# Reading a nanobody interface on lactoylglutathione lyase

The target is lactoylglutathione lyase from an Actinomycetes bacterium, possibly a single domain of it. The site combines loops with neighboring strands, and the binder is a nanobody. All structures and outcomes here are computed, so experiments could tell a different story.

Target sequence: MKPVGVQHVSIGVHDLAASITFYNLLGMTVDPSRPTFSVDGAWMQAGAQQVHLILTEKATPGLENHFAVIVDDLEACLNELGEQGVDAFRLNHVQGAGRQAFINDPSGNVIELNQPD

Starting nanobody: QVQLQESGGGLVQAGGSLRLSCTTSGLISRILVMSWFRQAPGEEREFVGAILWSLGLTDYADSVKGRFTISRDNAKNTFYLQMNSLKTEDTAVYYCAANFTLVGRKASGYTYWGQGTQVTVSS

Predicted complex (target, then binder):
């Protein structure tokens, strides 16, 4: 068995419209090809991979359960997000880990922004 | 819903060390970020450092990098600031703060605060 990559990550959200708006701020776009499922959701495109949003009332998992997106310029991204009211936790730079910051989506999911070294 | 209490402040000579403690109680499982701020007379609260509670990852102000260390004792629900190589400009009231969502270095982003503990560094 030889996987060739991650195709998507799936996360629970509490407000689908607000979440789509938030992921649009991250430069992700809705994939309109999502079939009709018994649960409401959206597929957000991030390069060749996707983030799948599933509408749920379940509690958001803890910080250990996060995913990261690659960014070209972390400081520019954080400034842009800050202008939109999104606060971030910046990490001190650790060589080999990239420059990192964490943000919350509207449902409390944690996303890492990672500028590789 | 979260109560924070600092302790361990006092008078210390320049070059010395001091460890501050912040005891946490209440809805501590909800805490994502813990931080230390300080305030000298006539000044605004200044960011000292912060820790992502569950992961132990840290952010420090440049003025304290290499001298101050933040740590956590899970068994005691206690959050520490170890201060080494103290300088007179480190004299301030030190506050611990906490938040349930991710916040950066701005004091206005934090919801829960302790009462503060005085640190005085004499020459």
């Amino acid at each position: 068995m030889k996987p060739v990559g991650v195709q998507h990550v799936s996360i629970g959200v509490h407000d689908l419209a607000a979440s789509i708006t938030f992921y649009n701020l991250l430069g992700m776009t809705v994939d309109p090809s999502r079939p009709t499922f018994s649960v409401d959701g959206a597929w957000m495109q991030a390069g060749a991979q996707q983030v799948h949003l599933i509408l749920t009332e379940k509690a958001t998992p803890g910080l250990e359960n996060h995913f990261a997106v690659i960014v070209d310029d972390l400081e520019a991204c954080l400034n842009e997000l800050g202008e939109q009211g999104v606060d971030a936790f910046r990490l001190n730079h650790v060589q080999g880990a990239g420059r990192q910051a964490f943000i919350n989506d509207p449902s409390g999911n944690v996303i890492e922004l990672n500028q590789p070294d | 819903q979260v109560q924070l209490q600092e302790s361990g402040g006092g008078l210390v000579q320049a070059g010395g060390s001091l460890r501050l403690s912040c005891t946490t109680s209440g809805l501590i499982s909800r805490i994502l970020v813990m931080s230390w701020f300080r305030q000298a007379p006539g000044e605004e609260r200044e960011f000292v450092g912060a820790i992502l509670w569950s992961l132990g990852l840290t952010d420090y102000a440049d003025s304290v990098k290499g001298r101050f260390t933040i740590s956590r004792d899970n068994a005691k629900n206690t959050f520490y600031l170890q201060m080494n190589s103290l300088k007179t400009e480190d004299t301030a009231v030190y506050y611990c703060a906490a938040n349930f969502t991710l916040v950066g270095r701005k004091a206005s982003g934090y919801t829960y605060w302790g009462q503060g503990t005085q640190v005085t560094v004499s020459s």

Numbering is sequential along each chain, not by an antibody scheme. The target's loops contribute Leu63, Glu64, His66 and Asp87 through His93; its strands contribute Phe102, Ile103, Asn104 and Val110. Every swap is made in the binder's parent sequence, the best design so far.

## The binding loops and the target's Leu63 and Phe89

Would swapping CDR2 leucine 52 to tyrosine make the design bind less well than the parent sequence? Yes, it is predicted to bind less well. Leu52 rests against the target's Leu63, Phe89 and Phe102, whereas the tyrosine design has no reliably modelled pose. A larger ring with a polar tip may fit poorly among these hydrophobic side chains.

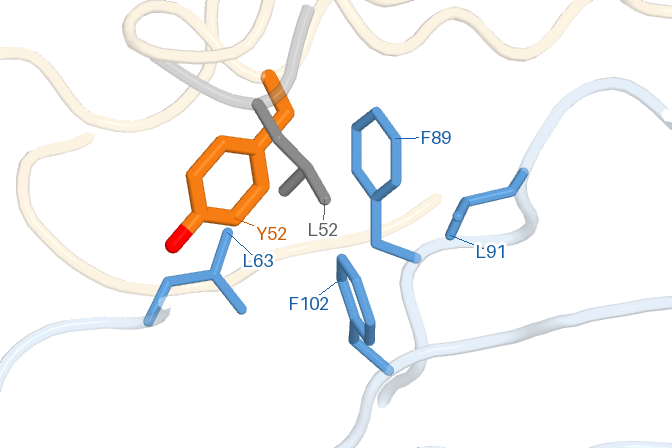
Leucine 52 to tyrosine near the target's Leu63, Phe89, Leu91 and Phe102, with the old side chain gray, the new one orange and target residues blue. Throughout, dashed lines are the polar contacts of just the one model drawn; the text follows the consensus of the predictions, so the two can differ.

Would one anticipate weaker binding from alanine 50 to lysine, also in CDR2? Yes, far weaker binding is predicted. Ala50 sets its methyl group against the target's Phe89, and with lysine the complex cannot be placed with confidence. A long, charged chain probably lacks room there.

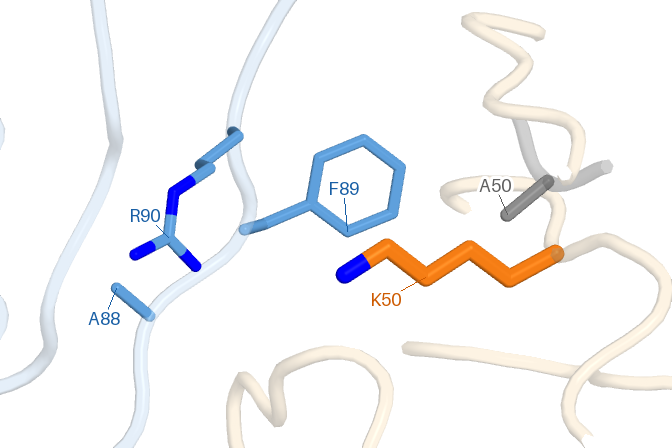
Alanine 50 to lysine beside the target's Ala88, Phe89 and Arg90.

Should I expect CDR2 serine 54 to aspartate to leave binding intact, or change it? Leave it about intact, by prediction. Ser54 only grazes the target's Leu63 and Glu64, and aspartate keeps no lasting contact, so little appears to be lost. The binder's Thr58 gains a backbone hydrogen bond to the target's Asn92, but the parent sequence stays.

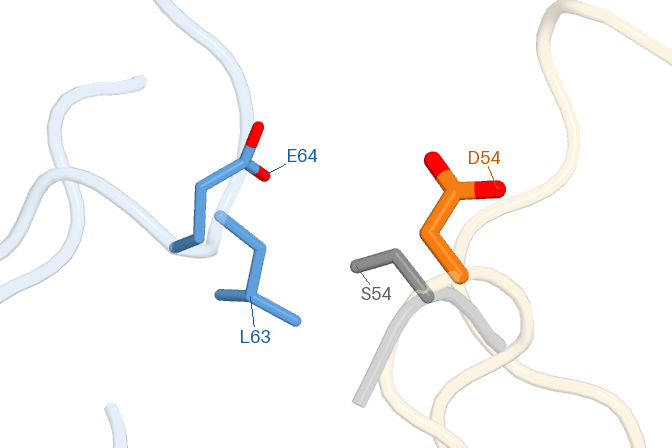
Serine 54 to aspartate near the target's Leu63 and Glu64.

Would CDR3 leucine 102 to histidine bind less well than the parent sequence? No, about as well, as modelled. Leucine contacts the target's Phe102, Ile103, Asn104 and Val110, with a backbone hydrogen bond to Asn104; histidine only leans on Asn104. Backbone bonds from the binder's Tyr60 and Gly104 also disappear. New contacts may compensate: the binder's Val103 reaches the target's Phe89 and Ile103, and its Asp59 bonds to the backbone of the target's Arg90. Leucine stays.

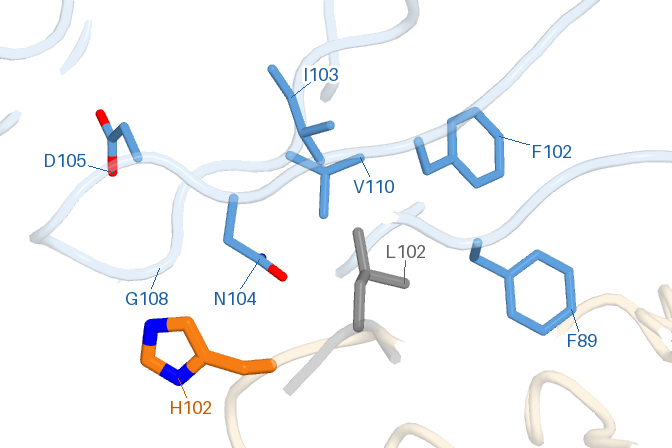
Leucine 102 to histidine among target residues including Phe102, Ile103, Asn104 and Val110.

Would one anticipate weaker binding from alanine 50 to glycine together with leucine 52 to proline? Yes, the prediction is far weaker, and no dependable pose emerges. Both original residues touch the target's Phe89. Glycine removes a methyl group and proline constrains the backbone, so either could disturb this part of CDR2; their effects cannot be separated.

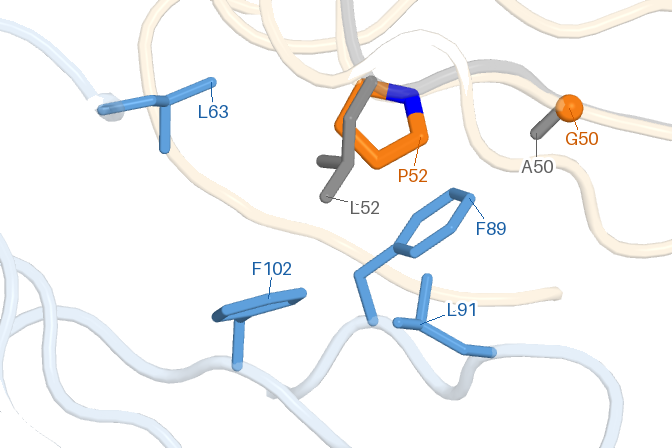
Leucine 52 to proline and alanine 50 to glycine near the target's Leu63, Phe89, Leu91 and Phe102.

Should I expect CDR1 valine 33 to glycine to preserve binding, or change it? Change it, greatly for the worse in the prediction. Val33 also lies against the target's Phe89, and the glycine design yields no trustworthy pose. Removing the side chain probably leaves a gap beside the ring and may loosen the binder's loop.

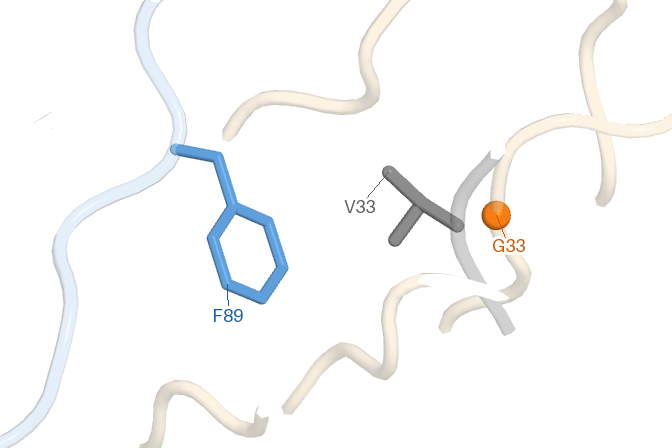
Valine 33 to glycine beside the target's Phe89.

Would serine 54 to alanine bind less well than the parent sequence? No, it is predicted to bind better, and it becomes the new parent sequence. Where serine merely brushes the target's Leu63, alanine settles against it, plausibly because a methyl group suits leucine better than a hydroxyl does. The binder's Lys65 also gains contact with the target's Asn92, and its Leu102 with the target's Phe89.

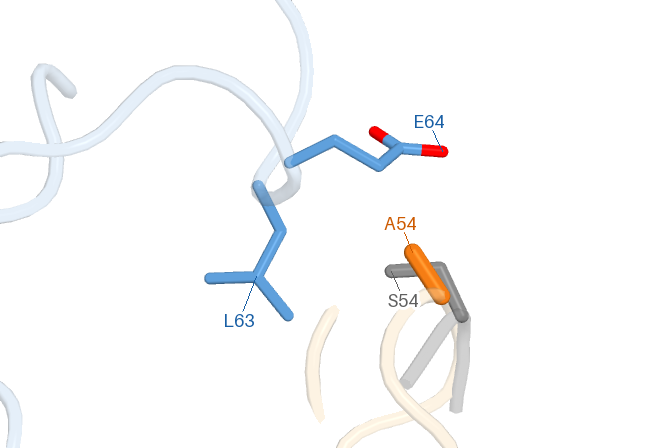
Serine 54 to alanine near the target's Leu63 and Glu64.

## Around the target's Asn92 and Asn104

Would one anticipate weaker binding from CDR2 aspartate 59 to leucine plus CDR3 arginine 105 to serine? Yes, weaker binding is predicted. Leucine keeps aspartate's contacts with the target's Phe89 and Arg90 but cannot make its hydrogen bond to Asn92. Serine loses arginine's faint touch on Asn92, and the binder's Lys65 leaves that residue too. The binder's Gly104 also loses its bond to the target's Asp87. These polar losses may explain the result, though neither swap is tested alone.

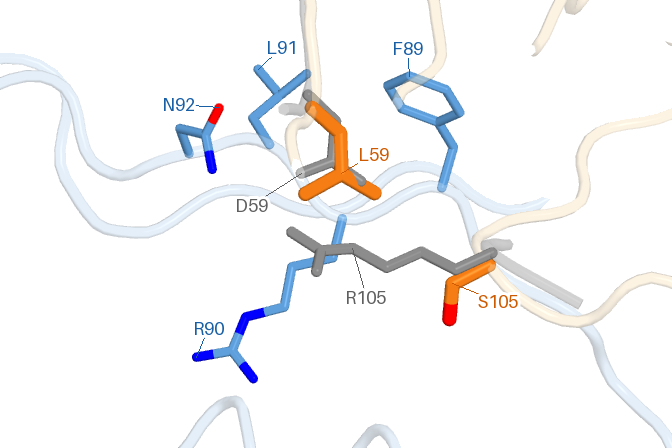
Aspartate 59 to leucine and arginine 105 to serine near the target's Phe89, Arg90, Leu91 and Asn92.

Should I expect leucine 102 to isoleucine with glycine 109 to threonine, both in CDR3, to leave binding intact, or change it? Change it, for the better as computed, so both carry forward. Isoleucine keeps leucine's contacts and backbone bond while adding the target's Ala88, perhaps because its branching fits this surface more closely. Thr109 just reaches the target's Asp87, where glycine had no lasting contact. The credit belongs to the pair.

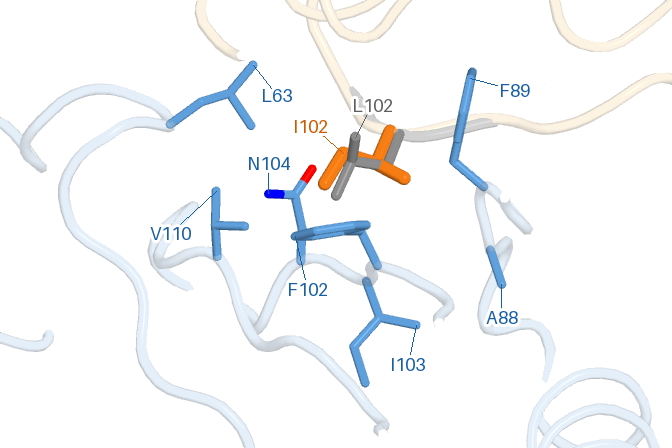
Leucine 102 to isoleucine among target residues including Ala88, Phe89, Phe102 and Asn104.

Would alanine 54 to proline with leucine 55 to glycine, both in CDR2, bind less well than the parent sequence? Yes, less well, according to the prediction. Proline keeps the target's Leu63 and adds Glu64, but glycine gives up leucine's hold on Leu63, Glu64, His66 and Phe102. The binder's Asp59 also loses its bond to the target's Asn92. New CDR3 hydrogen bonds to the target's Asp87 apparently fall short of compensating. Losing leucine is a plausible cause, but proline may contribute.

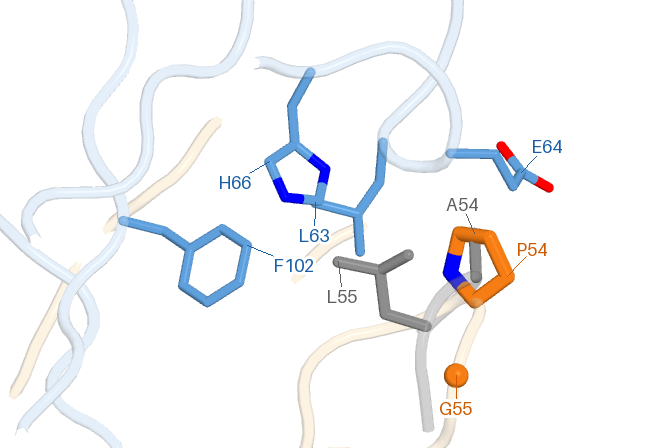
Leucine 55 to glycine and alanine 54 to proline near the target's Leu63, Glu64, His66 and Phe102.

Would one anticipate weaker binding from CDR1 leucine 32 to glutamine? No, better binding is predicted, and glutamine joins the parent sequence. It retains leucine's contact with the target's Leu63 and adds a hydrogen bond to the target's Asn104. An amide on a medium-length chain seems well suited to serving both neighbors. The binder's Ile102 now reaches Leu63 as well.

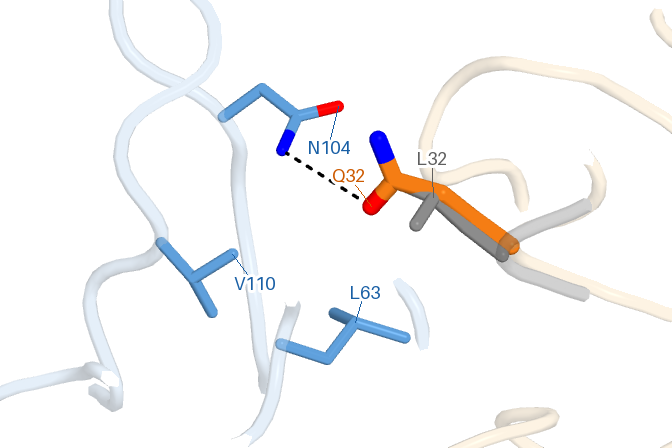
Leucine 32 to glutamine near the target's Leu63, Asn104 and Val110.

Should I expect isoleucine 102 to alanine to preserve binding, or change it? Change it, with a large predicted loss. Isoleucine spans the target's Leu63, Ala88, Phe89, Phe102, Ile103, Asn104 and Val110, while alanine scarcely reaches Asn104. The binder's Asp59, Tyr60 and Lys65 also lose their links to the target's Asn92. Since histidine is tolerated in an earlier parent sequence, bulk may matter more here than strict hydrophobicity.

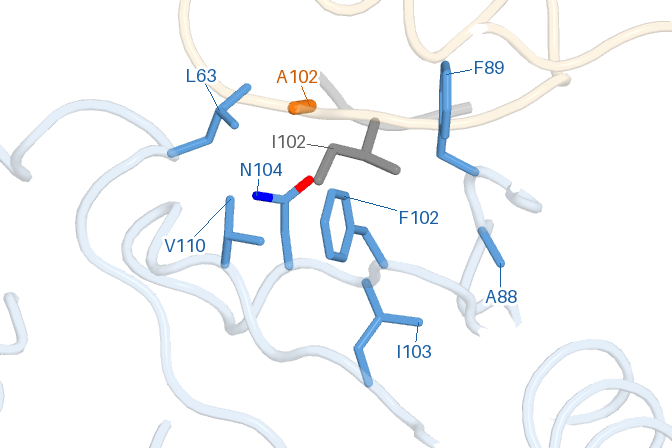
Isoleucine 102 to alanine among target residues including Leu63, Phe89, Phe102 and Asn104.

## CDR2 and its flanking loops

Would CDR2 leucine 57 to tyrosine bind less well than the parent sequence? No, it is predicted to bind about as well. Both residues lie against the target's Leu91 and Phe102, suggesting that this spot has room for a ring. Contacts gained elsewhere in CDR2 bring no clear benefit, and leucine stays.

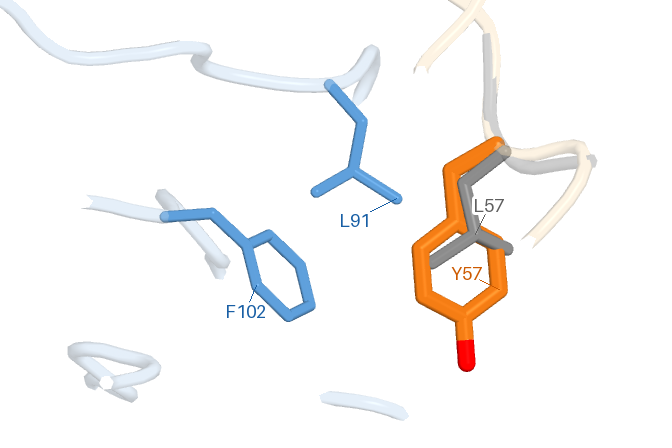
Leucine 57 to tyrosine beside the target's Leu91 and Phe102.

Would one anticipate weaker binding from alanine 50 to valine? Yes, far weaker binding is computed. Valine still meets the target's Phe89, but the binder's Asp59 loses that ring, and its Tyr60 and Lys65 lose the target's Asn92. Together with the lysine result, this suggests a tight space where even modest extra bulk displaces neighbors.

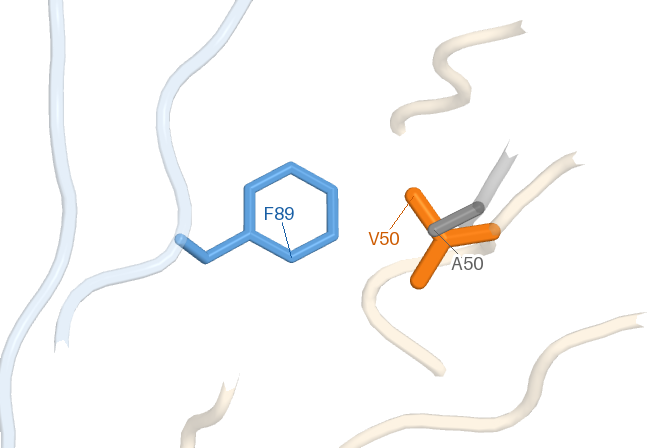
Alanine 50 to valine beside the target's Phe89.

Should I expect alanine 54 to lysine to leave binding intact, or change it? Change it, for the worse as modelled. Both side chains contact the target's Leu63 and Glu64, so the contacts do not explain the decline. The nearby acid evidently offers no guarantee that a positive charge will help.

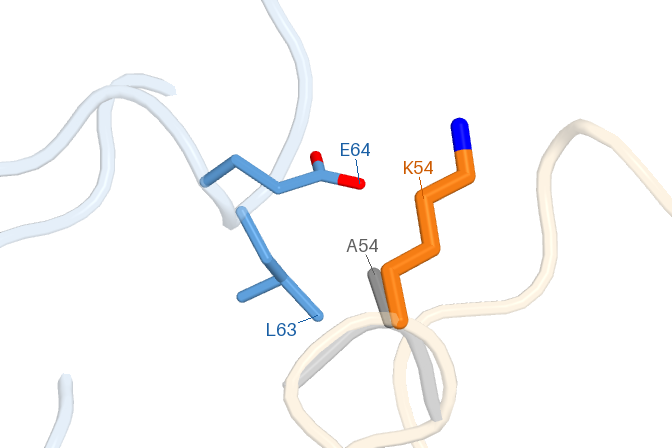
Alanine 54 to lysine near the target's Leu63 and Glu64.

Would glutamine 32 to arginine with CDR2 threonine 58 to alanine bind less well than the parent sequence? Yes, it is predicted to bind less well. Arginine keeps the target's Leu63 but trades the Asn104 hydrogen bond for bonds to the backbone of the target's Pro61 and Gly108. Alanine, like threonine, only skims the target's Phe89, Leu91 and Asn92. The traded bond may matter, though the threonine swap could also be responsible.

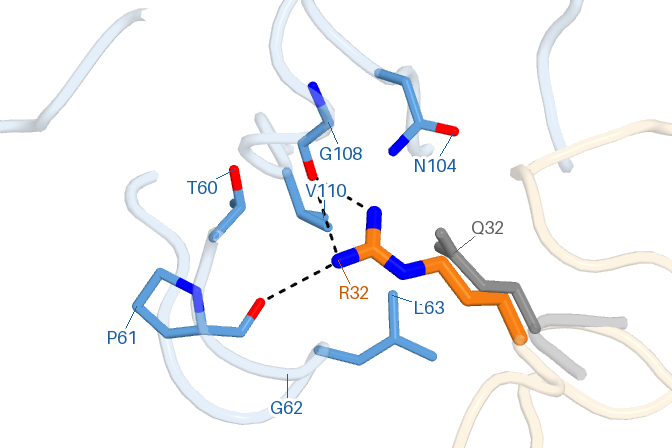
Glutamine 32 to arginine among target residues including Pro61, Leu63, Asn104 and Gly108.

Would one anticipate weaker binding from threonine 58 to methionine plus threonine 109 to tyrosine? Yes, the prediction is weaker. Methionine makes the same glancing contacts as Thr58, while tyrosine presses more fully on the target's Asp87. Meanwhile the binder's Lys65, Ile102 and Val103 lose the target's Asn92, Ala88 and Asp87, respectively. Added bulk may shift the fit, but neither swap can be singled out.

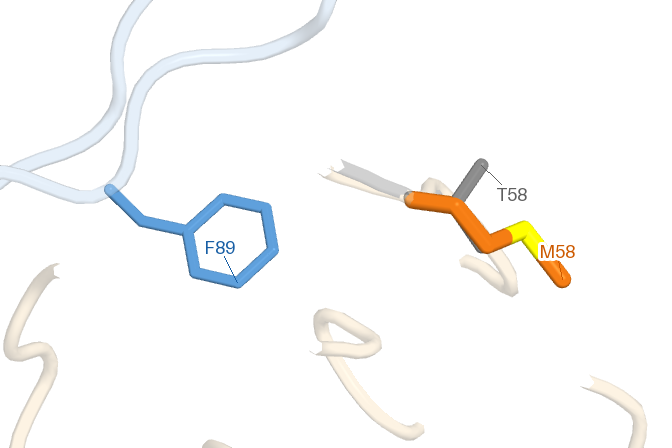
Threonine 58 to methionine near the target's Phe89.

## What this target wants

The best design carries leucine 32 to glutamine, serine 54 to alanine, leucine 102 to isoleucine and glycine 109 to threonine. It is predicted to bind far better than the start, with a confidently modelled interface.

Best design: QVQLQESGGGLVQAGGSLRLSCTTSGLISRIQVMSWFRQAPGEEREFVGAILWALGLTDYADSVKGRFTISRDNAKNTFYLQMNSLKTEDTAVYYCAANFTIVGRKASTYTYWGQGTQVTVSS

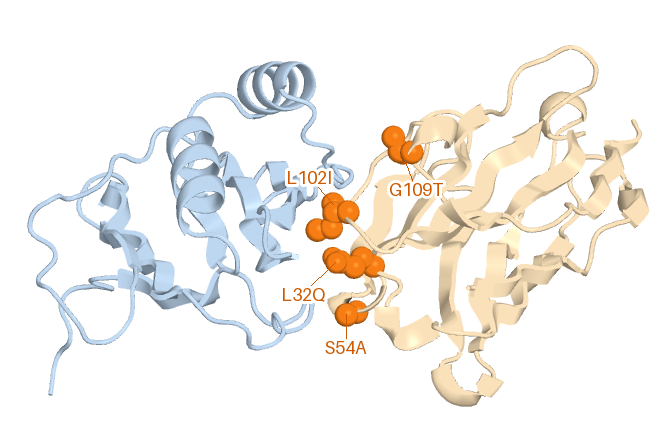
The whole final complex, with the target pale blue, the binder pale orange and side chains that differ from the start as orange spheres.

The predictions favor a close hydrophobic fit around the target's Leu63, Phe89 and Phe102. On the binder, that means valine at 33, alanine at 50 and 54, leucine at 52 and probably 55, and leucine or tyrosine at 57. Binder position 102 needs a substantial side chain, with isoleucine, introduced alongside Thr109, giving the broadest coverage.

They also favor polar partners around this patch: the binder's Gln32 for the target's Asn104, and its Asp59, Tyr60 backbone and Lys65 for the target's Asn92. In CDR3, the binder's Gly104 pairs backbone to backbone with the target's Ala88.

The predictions argue most strongly against enlarging binder position 50 or stripping down 33 or 102, and also against tyrosine at 52 and lysine at 54.